# A nanobody against a RelE/ParE family toxin

The surface this nanobody covers lies on a type II toxin-antitoxin system toxin of the RelE/ParE family, from Flavobacteriaceae. It spans two helical stretches and a short strand near the N-terminus, mixing hydrophobic side chains with serines and glutamates. The binder meets it mostly through CDR3, with some help from CDR1.

Target sequence: MGVYKLSSKASVDIAEIFEYGISKFGLNQARYYLKEMEECFTMLPVRPELRREAFYLYKSLYRYRFKSHVIFYTLDGNEAFIIRVLGQYMDFSKHI

Starting nanobody: QVQLVESGGGSVQAGGSLRLSCAASGNFLILDKIGWFRQAPGKEREGVAALRTDGSSTYYADSVKGRFTVSLDNAKNTVYLQMNSLKPEDTALYYCAANILINVNLLGGPGGANYWGQGTQVTVSA

Co-folded model of the target and the binder:
């Protein structure tokens, strides 16, 4: 498995997703979603075939759809830098 | 929702002591790590000390080891930073911060924390 770091905005994104998940689905389900999301972050740097280019938004930016969210990230060797985690129906150009 | 409120800052002479408090409101048990950052004028924010909320580990920056102690009062959902043998170099705005991800180092960069307090000023005069 690879390693990852979060941008400050991604950390806020993740907290908001978690708090929303608690309010809608309860704590246990929100924790499970968060656990799977973190596993996804460690997978992305070692599975580069899963990336999709998002260069229309930012140079060298990749995206990966995780359930109802899209993870935006860059890669440096075995490390993913998570830029944002946005809802799949958001206008990404206004949030990146 | 989790909110973090710092207190206990102030002015002290070199060699003195202060204890900072960080009261966490909301669901404290969702937090994996809580700790302290500081930012001196003209410098980048830096990690100082942290603990896991389950009591399993603590971490200290090299510049504060042996002088600062981080601790948790579970009954009050409050994290303390006991600062002894203070030096003028410890003068900074001290922030409480917390995270929710097990594999994220709280002190390891700008995205390490999911929640931040507003900060409390510590001033150490020579």
């Amino acid at each position: 498995m690879g390693v990852y770091k979060l941008s400050s905005k991604a950390s806020v994104d993740i907290a908001e997703i978690f708090e929303y998940g608690i309010s809608k689905f309860g704590l246990n389900q929100a924790r499970y979603y968060l656990k799977e999301m973190e596993e996804c972050f460690t997978m992305l740097p070692v599975r580069p075939e899963l990336r999709r280019e998002a260069f229309y938004l930012y140079k060298s930016l990749y995206r990966y759809r995780f359930k109802s969210h899209v993870i935006f990230y860059t890669l440096d060797g075995n490390e993913a830098f998570i830029i944002r985690v946005l809802g799949q129906y958001m206008d990404f150009s206004k949030h990146i | 929702q989790v909110q973090l409120v710092e207190s206990g800052g102030g002015s002290v002479q070199a060699g003195g002591s202060l204890r900072l408090s960080c009261a966490a409101s909301g669901n404290f048990l969702i937090l994996d790590k809580i700790g302290w950052f500081r930012q001196a004028p003209g410098k980048e924010r830096e990690g100082v000390a942290a603990l896991r909320t389950d009591g399993s580990s603590t971490y200290y920056a090299d510049s504060v080891k042996g002088r600062f102690t981080v601790s948790l009062d579970n009954a009050k959902n409050t994290v303390y930073l006991q600062m002894n043998s203070l030096k003028p170099e410890d003068t900074a705005l001290y922030y409480c911060a917390a995270n929710i991800l097990i594999n994220v180092n709280l002190l390891g960069g700008p995205g390490g924390a999911n929640y931040w307090g507003q900060g409390t000023q510590v001033t150490v005069s020579a």

Residues are numbered sequentially along each chain, without an antibody numbering scheme. All structures and effects on binding described here come from computation rather than experiment. Each round is compared with the working design, the best one up to that point.

## CDR3 near the target's Glu38 and Ser8

Round 1 changes binder Leu101 to Ile. The leucine rests against the target's Ile14, Leu34 and Glu38. Predicted affinity falls sharply, and the variant has no reliable modelled pose. Since the two residues are isomers, shape is the likely cause: isoleucine branches next to the backbone, where there may be little room.

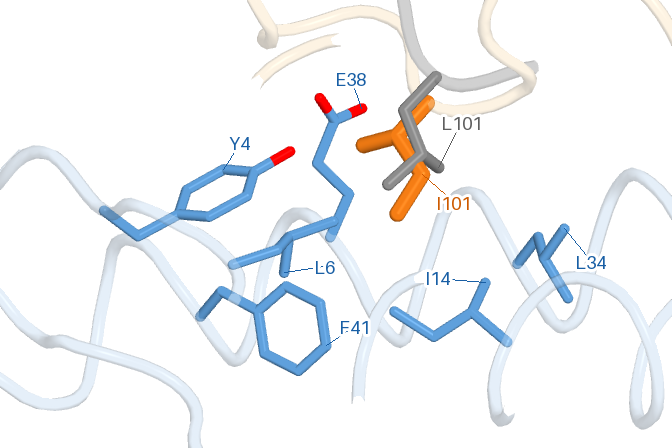
Binder Leu101 to Ile, with the old side chain in gray, the new one in orange and target residues, including Ile14, Leu34 and Glu38, in blue. These views use one predicted model apiece and draw its polar contacts as dashes; a bond that most other predictions lack is treated as absent in the text.

In round 2, the substitution is Pro110 to Leu, at a residue whose backbone hydrogen-bonds to target Ser8. The variant is predicted to bind worse. Its placement on the target is uncertain, but proline restricts the backbone, and a leucine may leave this turn less well ordered.

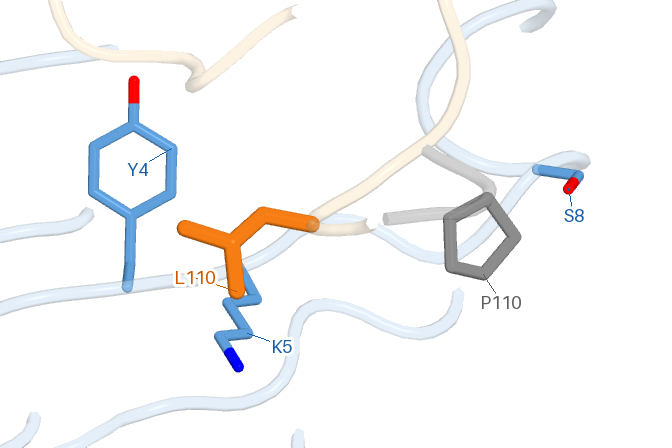
Pro110 to Leu, overlaid on the earlier design's pose near target Tyr4, Lys5 and Ser8.

Round 3 tries Leu101 to Val, again at the contact with target Ile14, Leu34 and Glu38. It scores below the working design and gives no dependable pose. Valine shares isoleucine's early branch and is shorter than leucine, so it probably fits this hydrophobic patch poorly too.

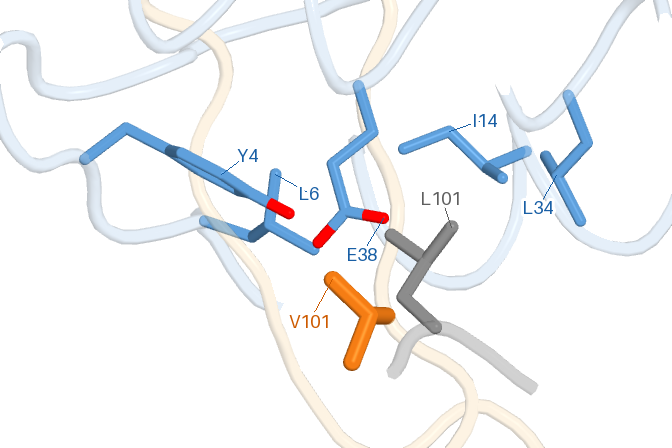
Leu101 to Val, superimposed on the earlier pose beside target Ile14, Leu34 and Glu38.

Round 4 takes Ile102, which only grazes target Glu38, to Arg. Predicted affinity rises substantially, and Arg102 enters the working design. The arginine also makes only marginal contact with Glu38, so the contacts do not explain the gain. A positive charge near the glutamate could help, as could a polar group at an apparently exposed position.

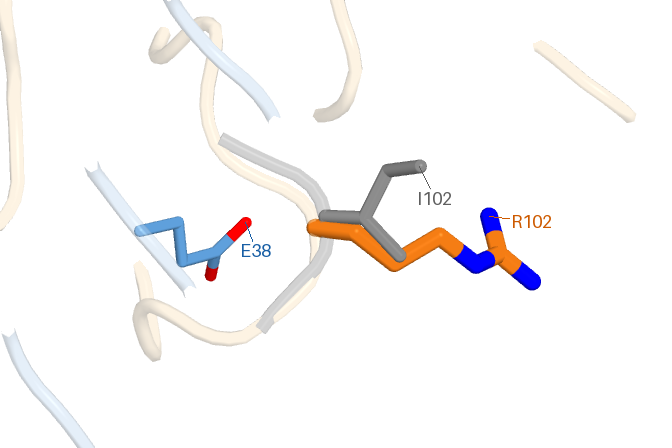
Ile102 to Arg, next to target Glu38.

Round 5 follows with Arg102 to Met, at the same glancing contact with target Glu38. The substitution is computed to be unfavorable, and arginine stays. Methionine brushes Glu38 much as arginine does. It is long and flexible but neutral, which suggests that the charged end matters more than length alone.

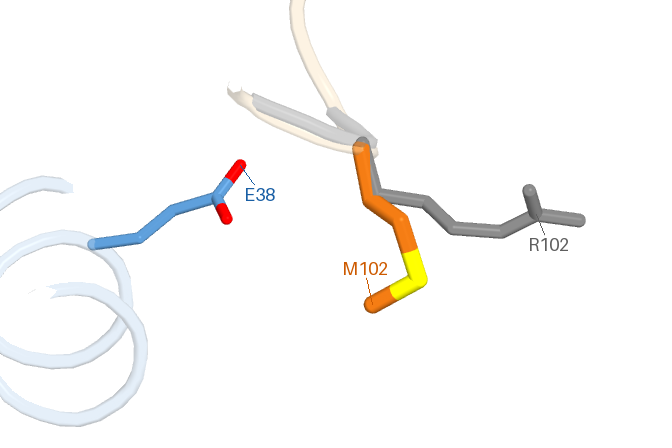
Arg102 to Met, with target Glu38 alongside.

## CDR3 along the target's N-terminal strand

Round 6 combines Val104 to Phe with Gly111 to Val. Val104 lies against target Tyr4, while the Gly111 backbone hydrogen-bonds to the target's Leu6 backbone and to Ser11. The pair is predicted to bind much better, and both substitutions are carried forward.

Phe104 packs against Tyr4 and Leu6 and forms a backbone hydrogen bond to Glu38. Val111 gives up the glycine's bonds and merely skims Leu6 and Ser8. Elsewhere, binder Leu101 now reaches target Tyr4 and Phe41, and the binder's Ala113 backbone bonds to Ser11. The hydrogen bonds from the Asn103 side chain to target Glu38 and from Pro110 to target Ser8 disappear, as does the packing of Tyr115 on target Glu19. Fuller hydrophobic burial plausibly outweighs these losses, though neither substitution can be credited alone.

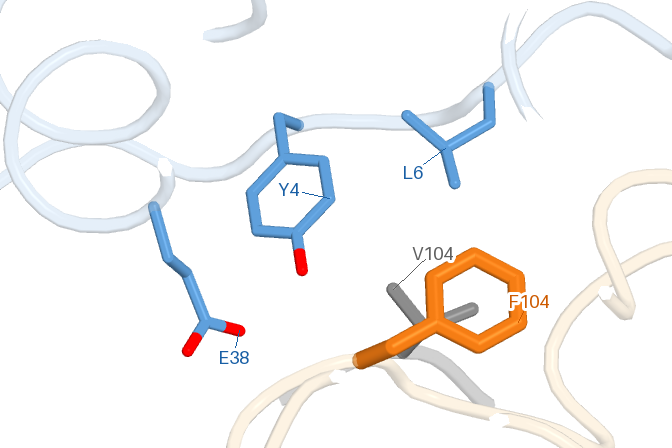
Val104 to Phe, with target Tyr4, Leu6 and Glu38.

Round 7 pairs Asn103 to Gln with Gly108 to Pro. Asn103 sits against target Glu38 and bonds to it through the backbone, and Gly108 lightly touches target Lys5. The result scores far below the working design. Gln103 keeps the asparagine's contacts, while Pro108 has no consistent contact. Leu101 loses target Phe41, and the backbone bond to target Ser11 shifts from Ala113 to Gly112. Either substitution could be reshaping the loop, with proline's rigidity one possible cause.

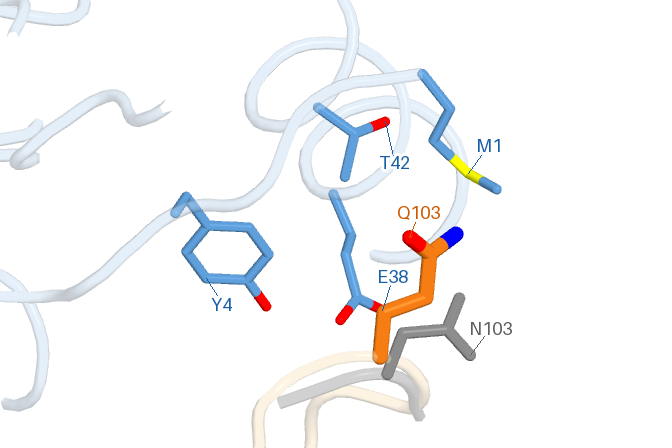
Asn103 to Gln, near target Tyr4, Glu38 and Thr42.

In round 8, Val111 to Tyr comes with Gly112 to Leu. Both original residues skirt target Leu6, with Val111 also near Ser8 and Gly112 near Ser7 and Ser11. Predicted affinity falls steeply, and no trustworthy pose emerges. Two bulky side chains may crowd a stretch that runs close to the target, or the loop may need glycine's flexibility at 112.

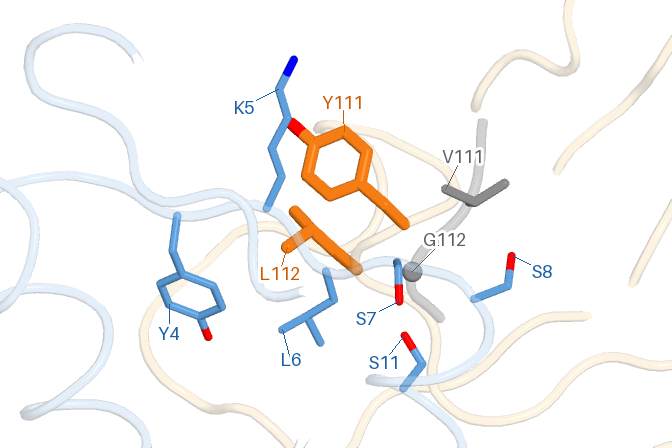
Val111 to Tyr and Gly112 to Leu, beside target Leu6, Ser7, Ser8 and Ser11.

Round 9 makes Phe104 to Ala together with Val111 to Gly. The phenylalanine covers target Tyr4 and Leu6 and has a backbone bond to Glu38, while the valine is barely in contact with Leu6 and Ser8. This combination is computed to be strongly unfavorable.

Ala104 makes backbone hydrogen bonds to Tyr4 and Glu38, and Gly111 regains its bond to Ser11, but the ring's packing is gone. Binder Leu101 also loses target Phe41, Ala113 its bond to target Ser11, and Tyr115 its packing on target Ala15. Backbone bonds seem a poor replacement for hydrophobic packing here, although the two positions again change together.

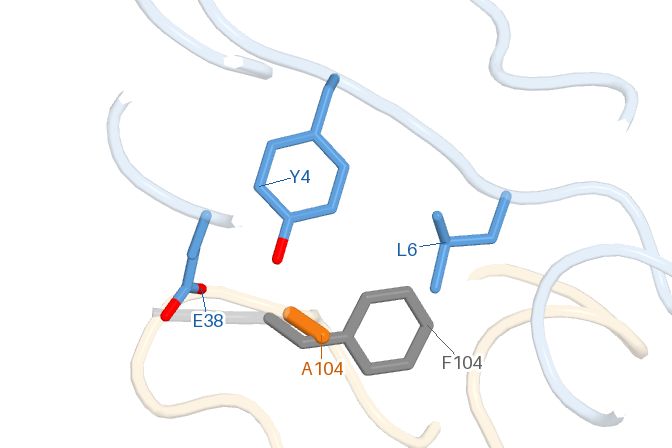
Phe104 to Ala, with target Tyr4, Leu6 and Glu38.

## The helical face around the target's Ile14 and Phe18

Round 10 tests Ile100 to Val. In the working design, this isoleucine nestles among the target's Ile14, Ala15, Phe18 and Leu34. The variant is predicted to bind far worse. Valine retains Phe18 and Leu34 but no longer packs against Ile14 or Ala15, and neighboring Leu101 loses target Phe41. Removing a single methylene group apparently leaves the site underfilled.

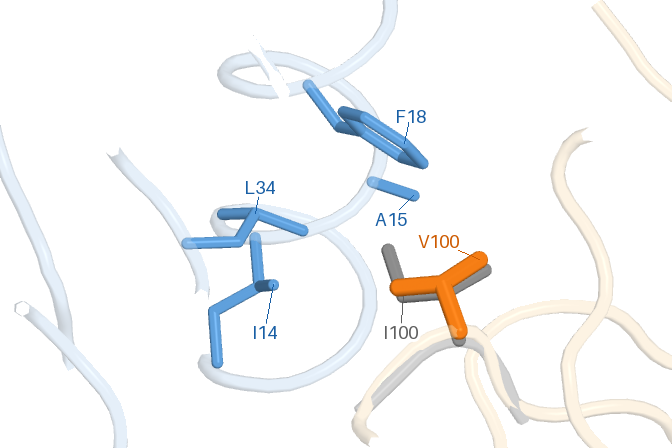
Ile100 to Val, among target Ile14, Ala15, Phe18 and Leu34.

Round 11 joins Ile30 to Pro in CDR1 with Asn114 to Gly in CDR3. Ile30 leans on target Phe18, and Asn114 hydrogen-bonds to the backbone of target Ser11. Together they score well below the working design, and the model cannot place the binder with confidence. Proline may distort CDR1, and glycine has no side chain to make the hydrogen bond, but their separate effects are unknown.

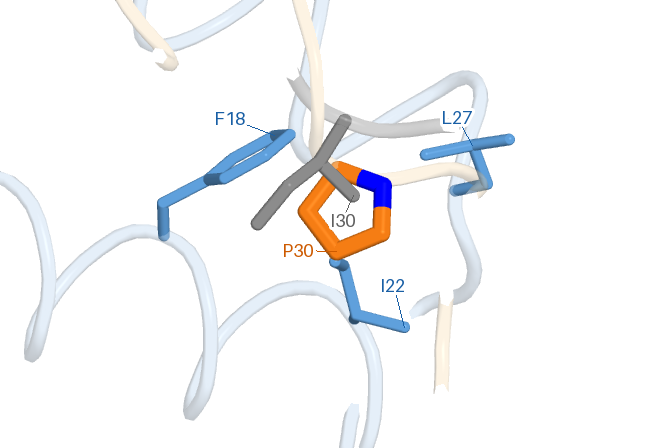
Ile30 to Pro, near target Phe18, Ile22 and Leu27.

Round 12 substitutes Leu101 to Arg. The leucine is by now surrounded by target Tyr4, Ile14, Leu34, Glu38 and Phe41. A large drop in predicted affinity follows, with no reliable pose. Despite the nearby glutamate, the site is mostly nonpolar, and burying a long, charged side chain there is probably costly. Taken with isoleucine and valine, this points to a need for both leucine's shape and its hydrophobicity.

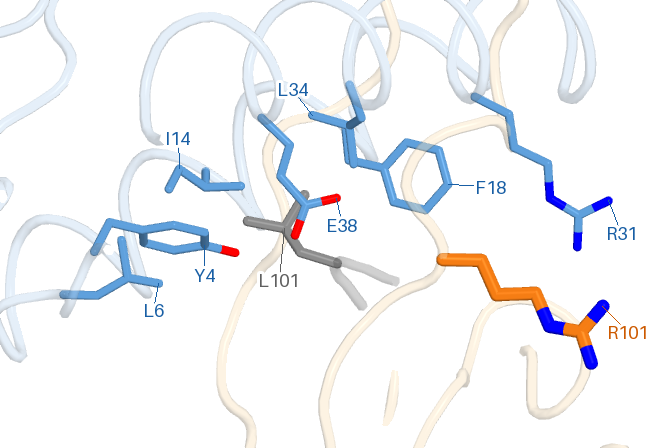
Leu101 to Arg, placed on the earlier design's pose among target Tyr4, Ile14, Leu34 and Glu38.

## Near the target's Glu19 and Glu38

Round 13 changes Tyr115 to Arg. The tyrosine lies on target Ala15 and hydrogen-bonds to Glu19. The substitution is computed to be highly unfavorable, leaving the pose unresolved. Arginine could in principle pair with the glutamate, but it may not reproduce the way a flat ring covers Ala15 while positioning a hydroxyl.

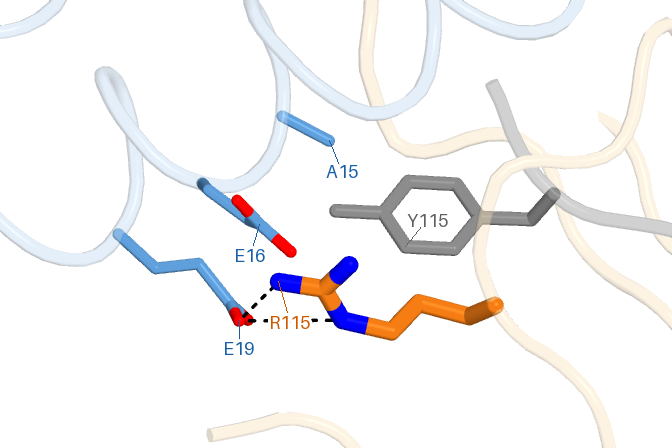
Tyr115 to Arg, beside target Ala15, Glu16 and Glu19.

Round 14 tries Tyr115 to His at the same contact with target Ala15 and Glu19. This variant is also predicted to bind much worse and has no convincing pose. Histidine offers a ring and a hydrogen-bond donor, but it is shorter and more polar. Both replacements suggest that the site depends on tyrosine's combination of packing surface and reach.

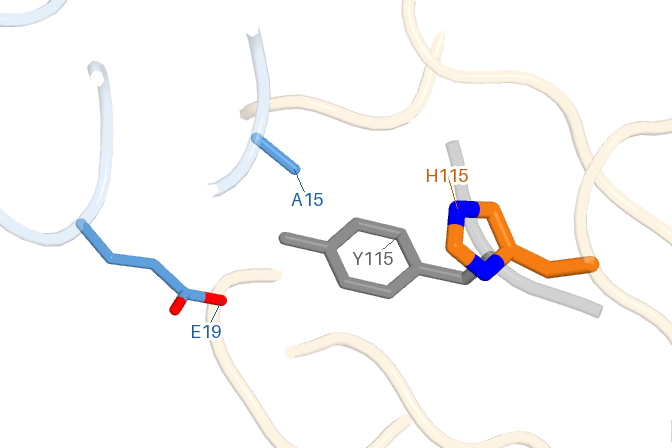
Tyr115 to His, next to target Ala15 and Glu19.

In round 15, the substitution is Arg102 to Val. The arginine's backbone now hydrogen-bonds to target Glu38. Predicted affinity falls a long way, and the variant cannot be positioned reliably. Valine could in principle make the same backbone bond, so that contact alone does not explain the loss. Isoleucine, methionine and valine all score below arginine, consistent with a preference for a charged or polar side chain.

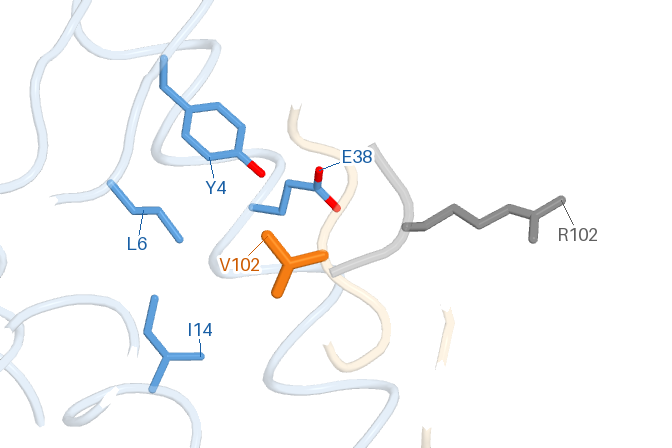
Arg102 to Val, with target Tyr4, Leu6, Ile14 and Glu38.

## Around the target's Ser11, Ala15 and Arg31

Round 16 takes Ile100 to Phe, in the site formed by target Ile14, Ala15, Phe18 and Leu34. The variant scores far below the working design. Phenylalanine touches the same residues, but Leu101 loses target Tyr4 and Phe41, and the bond to target Ser11 moves from Ala113 to Gly112. The larger ring probably displaces the adjoining loop. With valine also disfavored, the site appears closely matched to isoleucine's size.

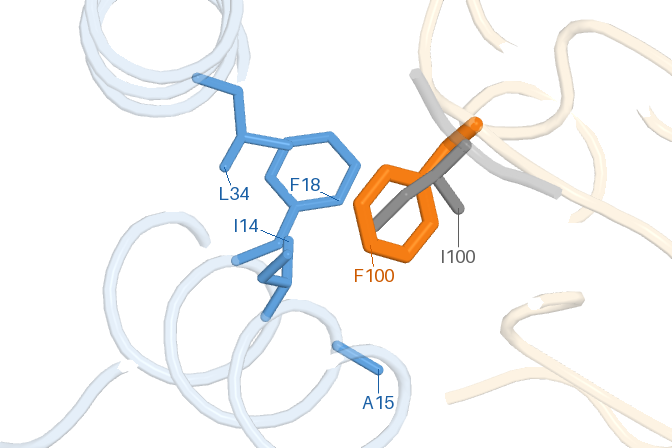
Ile100 to Phe, among target Ile14, Ala15, Phe18 and Leu34.

Round 17 combines Leu29 to Ser with Asn114 to Asp. The Leu29 backbone hydrogen-bonds to target Arg31, and the Asn114 side chain to the backbone of target Ser11. The pair is predicted to bind far worse, with no dependable pose. Aspartate lacks the amide that lets asparagine donate a hydrogen bond, and serine might loosen CDR1. As in round 11, the effect of replacing Asn114 is not isolated.

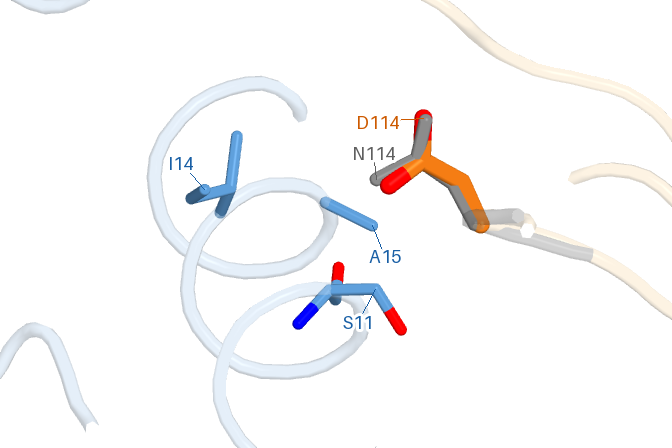
Asn114 to Asp, overlaid on the earlier pose near target Ser11, Ile14 and Ala15.

## The resulting design and what the target favors

The best design overall is the one from round 6, carrying Ile102 to Arg, Val104 to Phe and Gly111 to Val. It is predicted to bind much better than the starting nanobody, and its interface is modelled with confidence.

Final nanobody: QVQLVESGGGSVQAGGSLRLSCAASGNFLILDKIGWFRQAPGKEREGVAALRTDGSSTYYADSVKGRFTVSLDNAKNTVYLQMNSLKPEDTALYYCAANILRNFNLLGGPVGANYWGQGTQVTVSA

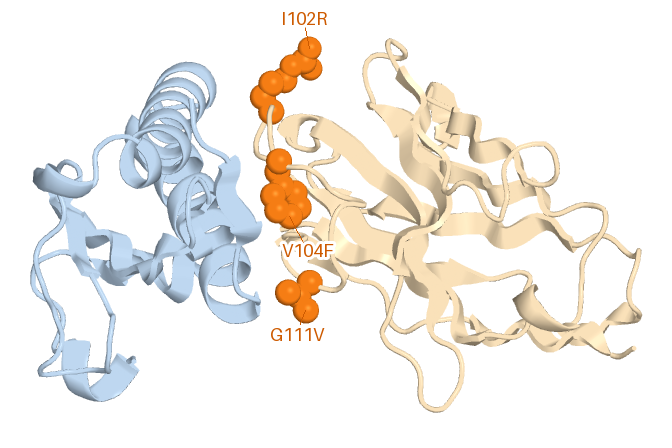
The whole final complex, with the target in pale blue, the binder in pale orange and the side chains that differ from the start as orange spheres.

The predictions favor a closely fitted hydrophobic center in CDR3. Binder position 100 prefers isoleucine against target Ile14, Ala15, Phe18 and Leu34, and position 101 prefers leucine between target Tyr4, Ile14, Leu34, Glu38 and Phe41. Phenylalanine at 104, supported only in combination with Val111, extends this packing across target Tyr4 and Leu6.

Around that center, the predictions favor arginine at 102 and a loop that presents the backbone of residues 102 to 104 to target Glu38. Tyrosine is preferred at 115 for target Ala15 and Glu19. On the weaker evidence of paired substitutions, they also favor keeping Asn114 by target Ser11, and Leu29 and Ile30 by target Arg31 and Phe18.

The changes to avoid, by these predictions, are a smaller or larger residue at 100, early branching or positive charge at 101, a nonpolar residue at 102, and arginine or histidine at 115. Bulk at both 111 and 112 is also disfavored, and replacing Pro110 or Gly108 calls for caution, since both may help shape the loop.